# Tuning a minibinder against a cyanobacterial phospholipid-binding protein

The starting design is a 94-residue minibinder that lays its fourth strand alongside a strand of its target, a phospholipid-binding protein from Cyanobacteriota.

Target: MAQMANVVQSLVATGHTIRGVCYARPDYISQAIAGLSAIPPERVGPSGEYDYYGLVKRIQIKFCDRVGRSAVRQLTVKQRGSAVILSGQLDTLDLLDQLVELALHTEGATHVEVHDVQVSSLELSQPARVA

Starting binder: PRLWVFATDPEIGERLAERHGEAIMDYLREEYGPDVSAVLSVEKRPDGRVVLRIYVIAGNDVDFFRREEDGITLEDVVDMSDDELLELLFREAR

Structure prediction before any mutation:
């Protein structure tokens, strides 16, 4: 407990640049095969229409609905096929982790690429869920 | 300590650190240099997924690796080989 609290405090520091590639499961090939037999799920728009950028539009709605427009105001979300690309700024690392989970669990997404997201605090969710 | 390990079950966290900690840090020091730090988190979600997160801290830069596995247990993560865990945590798409 004391050591975990000290780690959290030392990680709550000045702004940091976050990079990474995040996967839900190693099954994006299965999603691509499904897309070949029907409209690819990443091209389904918010109302079910064909939209080459349907995935990112659905994700933007999910982000605003779940965490509020102000929380993602300085975040840029882009789509490259079934990949979701995040860049810009977020308040905390915990918020980034929540948004990555939301994106990974949006139909059509195979992975999330974090392209130099600036984070004001490395604050993580409290240790009760981890330790 | 340069590696902090957290798990849903604290006993698993201790076993992960003991079983894999040296291998993880050897890999990270080779990739990021001797001053690297990391936080590893292994969470069993209520829906059965195991979420593995590692935050690799090198100065002001943090590399964030996040993986999800279905059909494995926390014990499976402890028992896998060092090479299997490193591949799971750090492998890019093939």
């Amino acid at each position: 407990m004391a050591q975990m609290a000290n780690v959290v405090q030392s990680l709550v520091a000045t702004g940091h640049t976050i990079r990474g590639v995040c996967y839900a499961r190693p099954d994006y090939i299965s999603q691509a095969i499904a897309g070949l037999s029907a409209i690819p799920p990443e091209r389904v728009g918010p109302s079910g229409e064909y939209d080459y950028y349907g995935l990112v539009k659905r994700i933007q709605i999910k982000f605003c609905d779940r965490v509020g427009r102000s929380a993602v105001r300085q975040l840029t979300v882009k789509q490259r096929g079934s990949a979701v690309i995040l860049s810009g700024q977020l308040d905390t690392l915990d918020l980034l982790d929540q948004l990555v989970e939301l994106a990974l669990h949006t139909e059509g997404a195979t992975h999330v690429e974090v392209h130099d997201v600036q984070v004001s605090s490395l604050e993580l969710s409290q240790p009760a869920r981890v330790a | 300590p340069r590696l902090w390990v957290f798990a849903t079950d604290p006993e698993i966290g201790e076993r992960l650190a003991e079983r894999h900690g040296e291998a993880i840090m050897d890999y990270l020091r080779e990739e990021y240099g001797p001053d690297v730090s990391a936080v590893l988190s292994v969470e069993k979600r209520p829906d059965g997924r195991v979420v593995l997160r590692i935050y690799v801290i090198a100065g002001n830069d943090v590399d964030f690796f996040r993986r999800e596995e279905d059909g494995i247990t926390l014990e499976d993560v402890v028992d896998m080989s060092d090479d299997e865990l490193l591949e799971l945590l750090f492998r890019e798409a093939r």

Residues belong to the binder unless labelled as the target's. The backbones of V62, F64 and R66 hydrogen-bond to target T17, R19 and Y23. Nearby, R45, R49, R53 and R66 form salt bridges with a target helix carrying D97 and E101. Every structure and outcome here comes from computation rather than experiment.

## Round 1: R67Y

Is R67Y predicted to raise, lower or preserve binding?

Result: It roughly preserves predicted binding, and the starting design remains the baseline. On strand 4, R67 hydrogen-bonds to the backbone of target V21 and rests against target Y23. Tyrosine loses that bond but touches target Y23 and R25. Contacts also come and go elsewhere, so gains and losses may cancel.

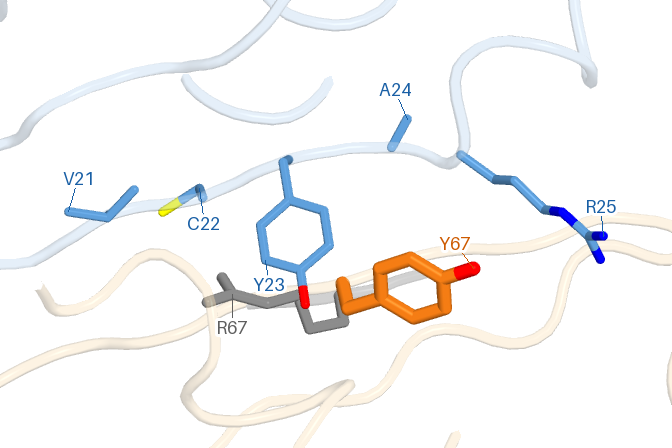
R67Y is shown with the old side chain gray, the new one orange, and target residues including V21, Y23 and R25 blue. Each close-up shows one of several predicted models, with close polar atoms joined by dashes; a bond that most other predictions lack is treated as absent in the text.

## Round 2: Y55R

Is Y55R predicted to strengthen or weaken binding?

Result: It is predicted to weaken it greatly. Y55, on strand 3, lies against target L93 and L124. The variant cannot be placed reliably, but a charge probably suits these leucines poorly.

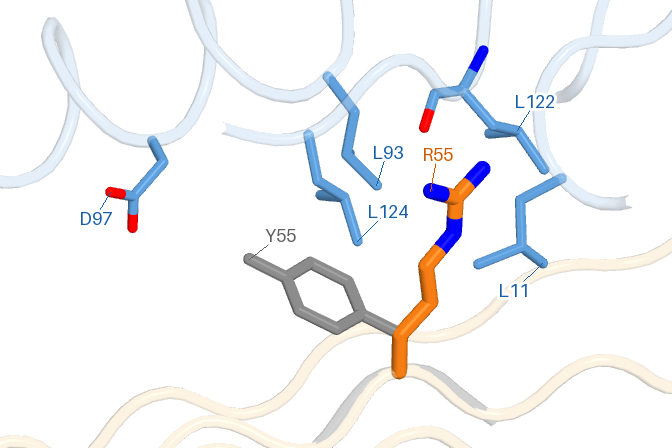
Y55R is overlaid on the earlier pose, near target L93, D97 and L124.

## Round 3: R49N/R53I

Does R49N/R53I retain less predicted affinity than the baseline?

Result: Yes, it is computed to retain less. On strand 3, R49 pairs with target E101 and hydrogen-bonds to target H105, while R53 pairs with target D97. Neutral replacements cannot keep those salt bridges, though the variant's pose is uncertain and neither change is isolated.

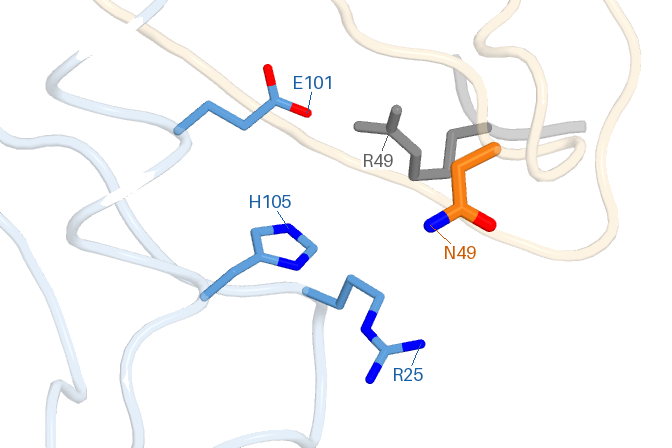
R49N is shown with target R25, E101 and H105.

## Round 4: R53N/A93T

Does R53N/A93T strengthen the binder's modelled hold?

Result: No, predicted binding gets weaker. Asparagine removes the charge facing target D97, while threonine alters a loop residue touching target Y23. No dependable pose emerges, and either change could contribute.

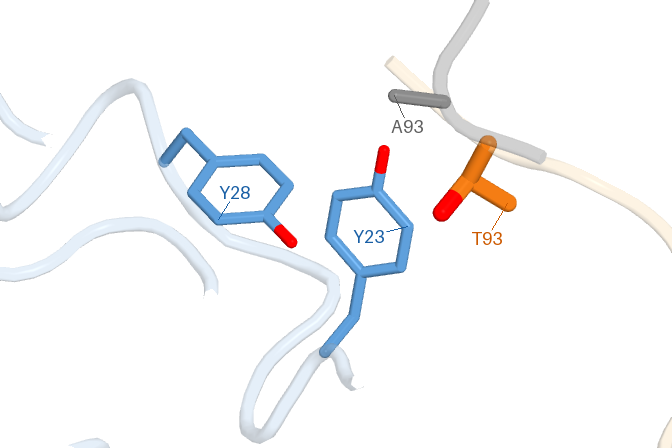
A93T appears beside target Y23 and Y28.

## Round 5: R53H

Is predicted binding enhanced by R53H?

Result: No, it is predicted to diminish. This change isolates position 53. Histidine is shorter than arginine and mostly uncharged, so losing the salt bridge to target D97 is a likely cause, although the new geometry is unresolved.

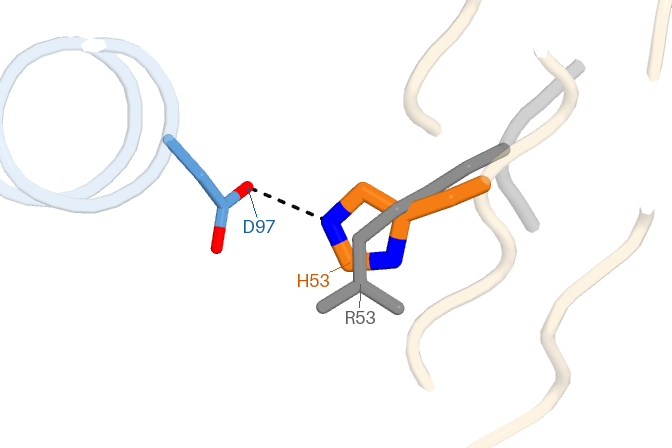
R53H is shown with target D97.

## Round 6: R66Y

Is R66Y expected to raise, lower or preserve binding?

Result: It raises predicted binding and becomes the baseline. This strand 4 position gives up salt bridges to target D97 and E101 but keeps its backbone bond to target Y23. The ring still touches target C22 and E101 and adds target V100 and L104, suggesting that nonpolar packing more than repays the lost charge.

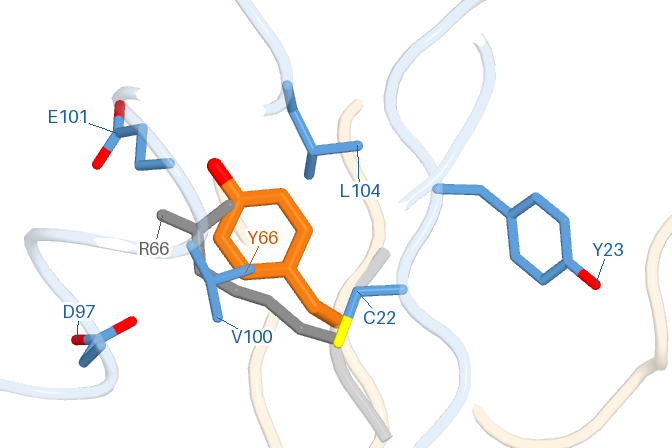
R66Y appears among target C22, D97, V100, E101 and L104.

## Round 7: V5I

Is V5I predicted to strengthen or weaken binding?

Result: It is predicted to weaken it and is dropped. V5, on strand 1, grazes target P127 and A128. Isoleucine grazes only the latter, while F6 gains contact with target M4. These small shifts do not explain the loss.

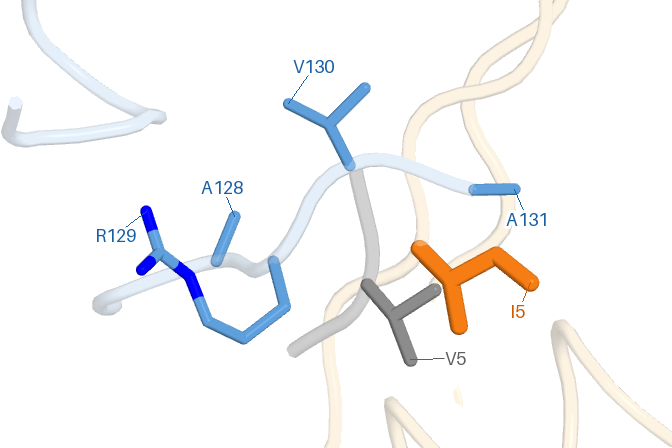
V5I is shown beside target A128 through A131.

## Round 8: Y66R/A93P

Does Y66R/A93P retain less predicted affinity than the baseline?

Result: No, predicted affinity is about the same, and the baseline stands. Arginine recovers its salt bridges but loses target L104, while proline touches target Y23 as alanine does. Since reverting position 66 alone would undo a gain, proline plausibly compensates.

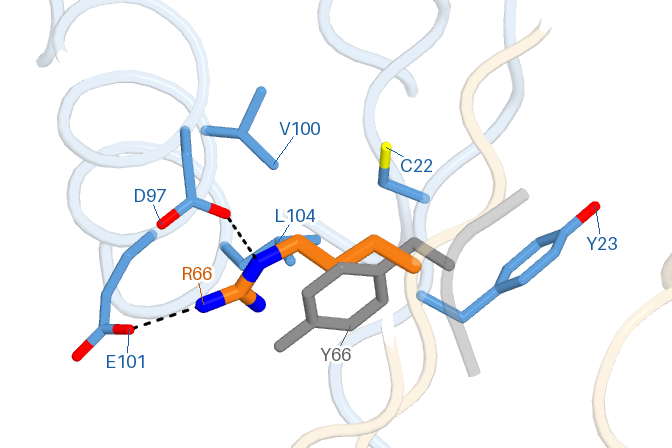
Y66R appears with target D97, V100, E101 and L104.

## Round 9: R53K/E69I

Does R53K/E69I strengthen the modelled hold on the target?

Result: No, predicted binding stays roughly where it is, and neither change is kept. Lysine maintains the salt bridge to target D97, supporting a need for positive charge here. On strand 4, E69I reduces a salt bridge with target R25 to a glancing contact, without evident net cost.

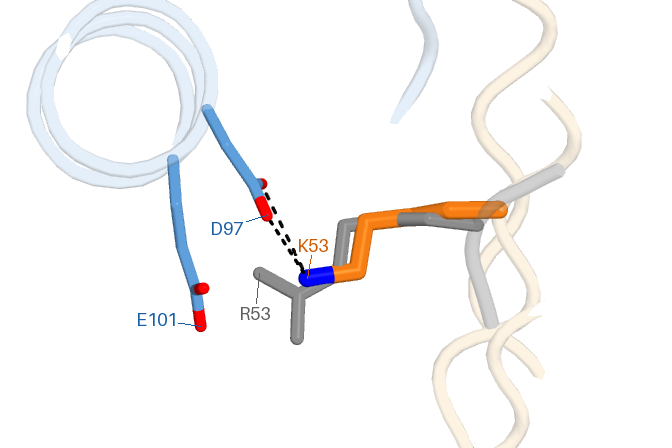
R53K is shown with target D97 and E101.

## Round 10: R49F/Y55A

Is predicted binding enhanced by R49F/Y55A?

Result: No, the prediction is essentially unaltered, so the baseline stays. F49 loses target E101 and H105, and A55 only brushes target L93. Neighbours may compensate, as R45 now bonds to target H105 and R53 to target E101. Position 55 can evidently shrink in this pairing, so round 2 probably reflects an unsuitable arginine more than a missing ring.

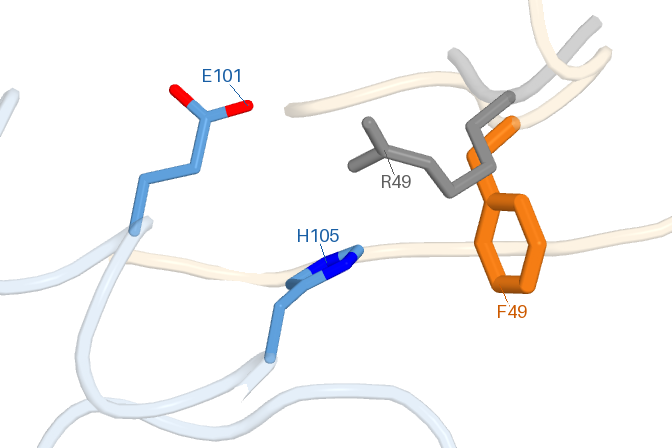
R49F appears beside target E101 and H105.

## Round 11: D70P/A93M

Is D70P/A93M predicted to raise, lower or preserve binding?

Result: It raises predicted binding, and both loop changes join the baseline. P70 gives up the aspartate's contact with target R25, while M93 stays against target Y23. Proline may stiffen its loop, or methionine may cover the ring better, but the contacts do not settle the cause.

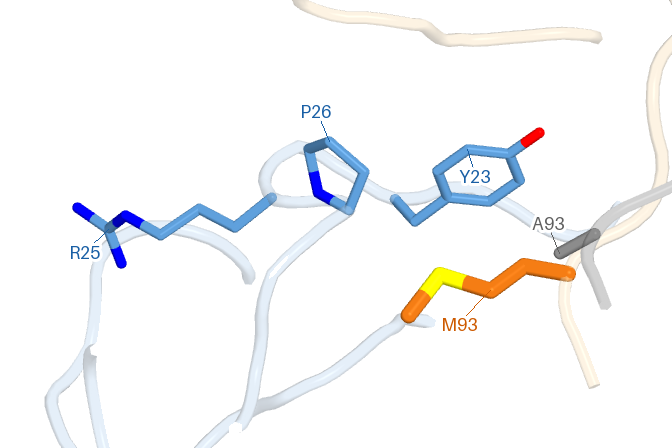
A93M is shown with target Y23, R25 and P26.

## Round 12: R53V/R67K

Is R53V/R67K predicted to strengthen or weaken binding?

Result: It is predicted to weaken it sharply. Valine cannot form a salt bridge with target D97, and lysine may miss the hydrogen bonds R67 makes to target V21 and Y23. Without a trustworthy pose, both explanations remain tentative.

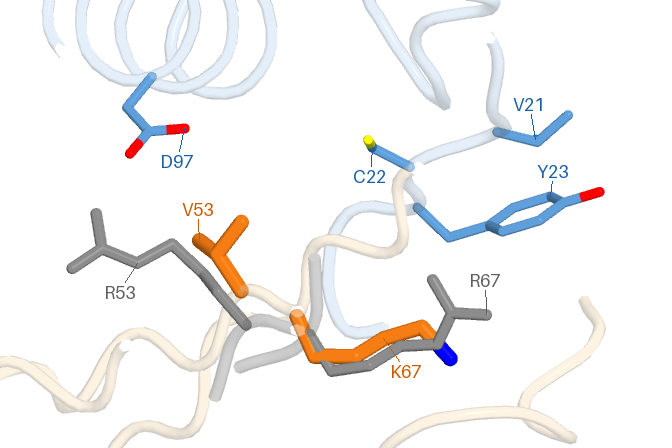
R67K and R53V appear with target V21, Y23 and D97.

## Round 13: Y66W

Does Y66W retain less predicted affinity than the baseline?

Result: No, it is computed to retain about the same, and tyrosine stays. Tryptophan keeps the same partners and adds target D97, to which Y55 also gains a hydrogen bond. The site seems to accept either aromatic ring without rewarding extra size.

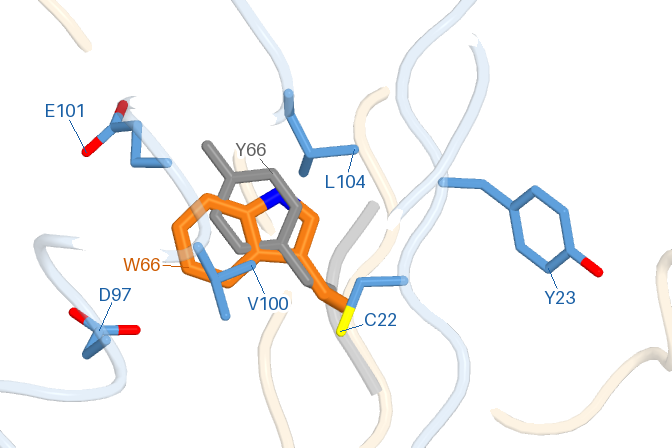
Y66W is shown among target C22, D97, V100 and L104.

## Round 14: Y55N/E92L

Does Y55N/E92L strengthen the binder's modelled hold?

Result: No, predicted binding gets much weaker, and the pose is uncertain. Loop residue E92 only skims target Y23, whereas Y55 sits against target L93 and L124. A polar asparagine beside those leucines is a plausible cause, though E92L may contribute.

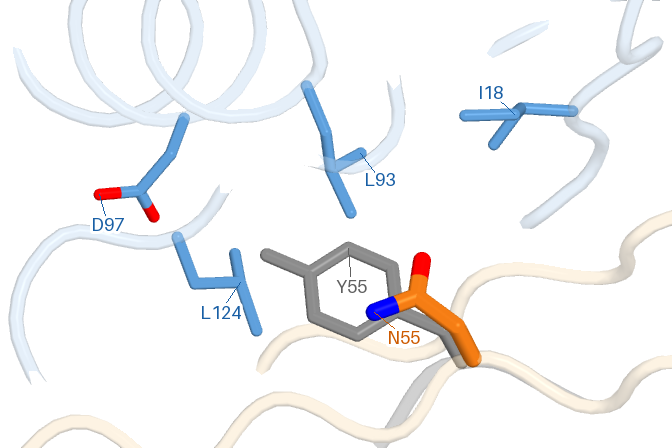
Y55N appears near target I18, L93, D97 and L124.

## Round 15: D61E/R67D

Is predicted binding enhanced by D61E/R67D?

Result: No, it is predicted to diminish greatly. D61, on strand 4, lightly touches target T17 and R19, and glutamate keeps its charge. R67D reverses a charge and removes the group donating a hydrogen bond to target V21. That seems the harsher change, but no reliable pose confirms it.

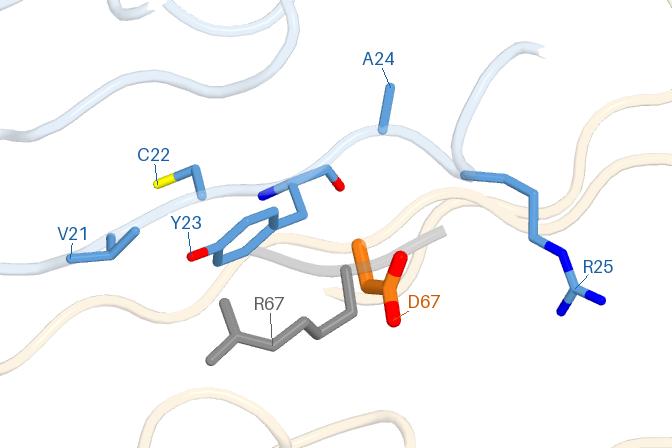
R67D is shown with target V21, Y23 and R25.

## Round 16: F6R/M93P

Is F6R/M93P expected to raise, lower or preserve binding?

Result: It raises predicted binding, and both changes carry forward. On strand 1, position 6 trades target P127 for target L124 and A128, perhaps because the longer, flexible arginine fits along the target's tail. P93 keeps contact with target Y23, while W4 loses target L11. Neither change can take sole credit.

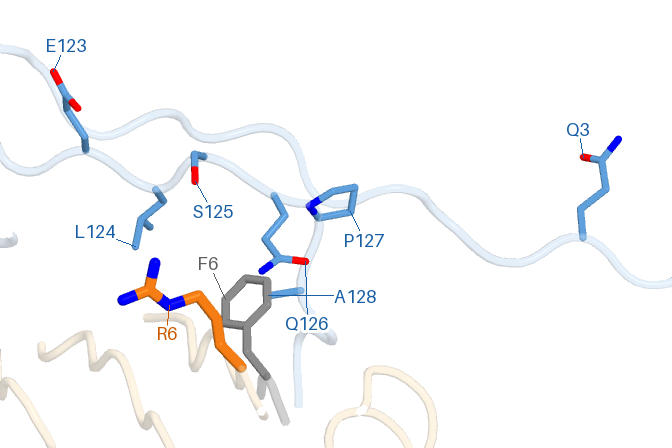
F6R appears beside target L124, P127 and A128.

## Round 17: A7S/F64I

Is A7S/F64I predicted to strengthen or weaken binding?

Result: It is predicted to strengthen it and becomes the baseline. On strand 4, I64 keeps target I18 and C22 and the backbone bond to target R19, exchanging target V100 for target G20 and V114. Branched isoleucine favors strands and may fit more snugly, although Y66 loses contact with target E101. S7, on strand 1, newly brushes target Q126 and may also help.

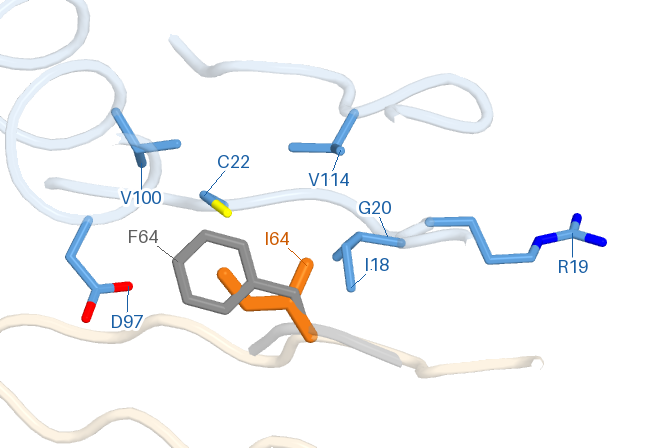
F64I is shown among target I18, G20, C22, V100 and V114.

## Round 18: R6Y/I64T

Does R6Y/I64T retain less predicted affinity than the baseline?

Result: Yes, it is computed to retain far less. Threonine is also branched, but it is smaller and brings a hydroxyl to the nonpolar patch around target I18 and V114. Tyrosine may separately disturb packing against target L124 and A128. The variant has no dependable pose to distinguish these effects.

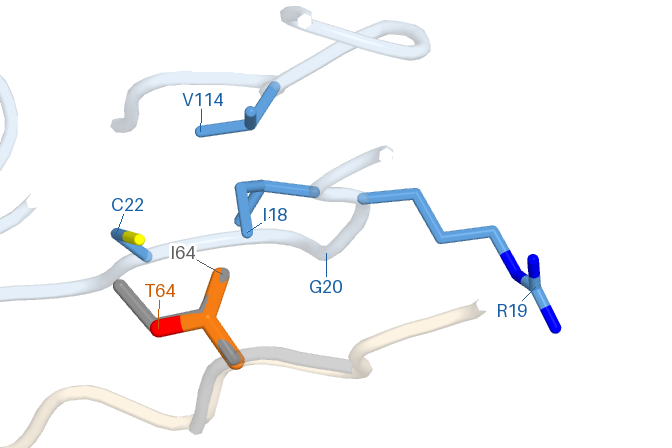
I64T appears with target I18, G20, C22 and V114.

## What the target wants

The best design comes from round 17. It carries F6R/A7S/F64I/R66Y/D70P/A93P and is predicted to bind far better than the start, with a confidently modelled interface.

Final binder: PRLWVRSTDPEIGERLAERHGEAIMDYLREEYGPDVSAVLSVEKRPDGRVVLRIYVIAGNDVDIFYREEPGITLEDVVDMSDDELLELLFREPR

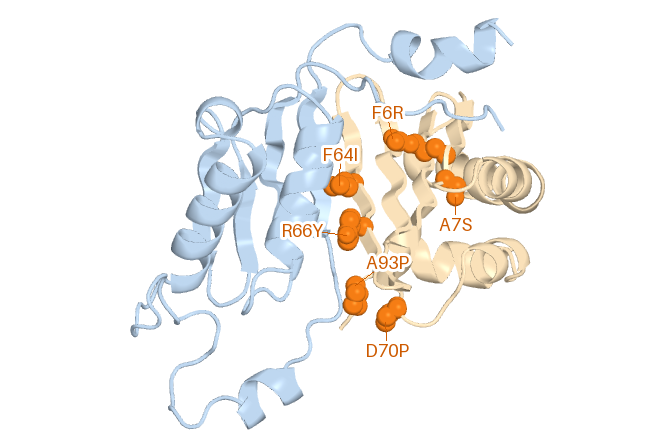
The final complex shows the target in pale blue and the binder in pale orange, with side chains that differ from the start as orange spheres.

The predictions favor backbone pairing at two sites: N60, V62, I64 and Y66 with target T17, R19 and Y23, and L3 and V5 with target A131 and R129. Along strand 4, they favor nonpolar side chains at 62 and 64 over target I18, and an aromatic ring at 66 reaching target L104. Position 53 does best with a positive charge facing target D97, while R45 and R49 meet target E101. R6, S7, I64, P70 and P93 all arrive in paired changes, so their individual value is uncertain.

The predictions argue against removing the charge at 53 or placing a strongly polar residue at 55. With less certainty, because other changes accompany them, they also disfavor a polar residue at 64 and an acid at 67.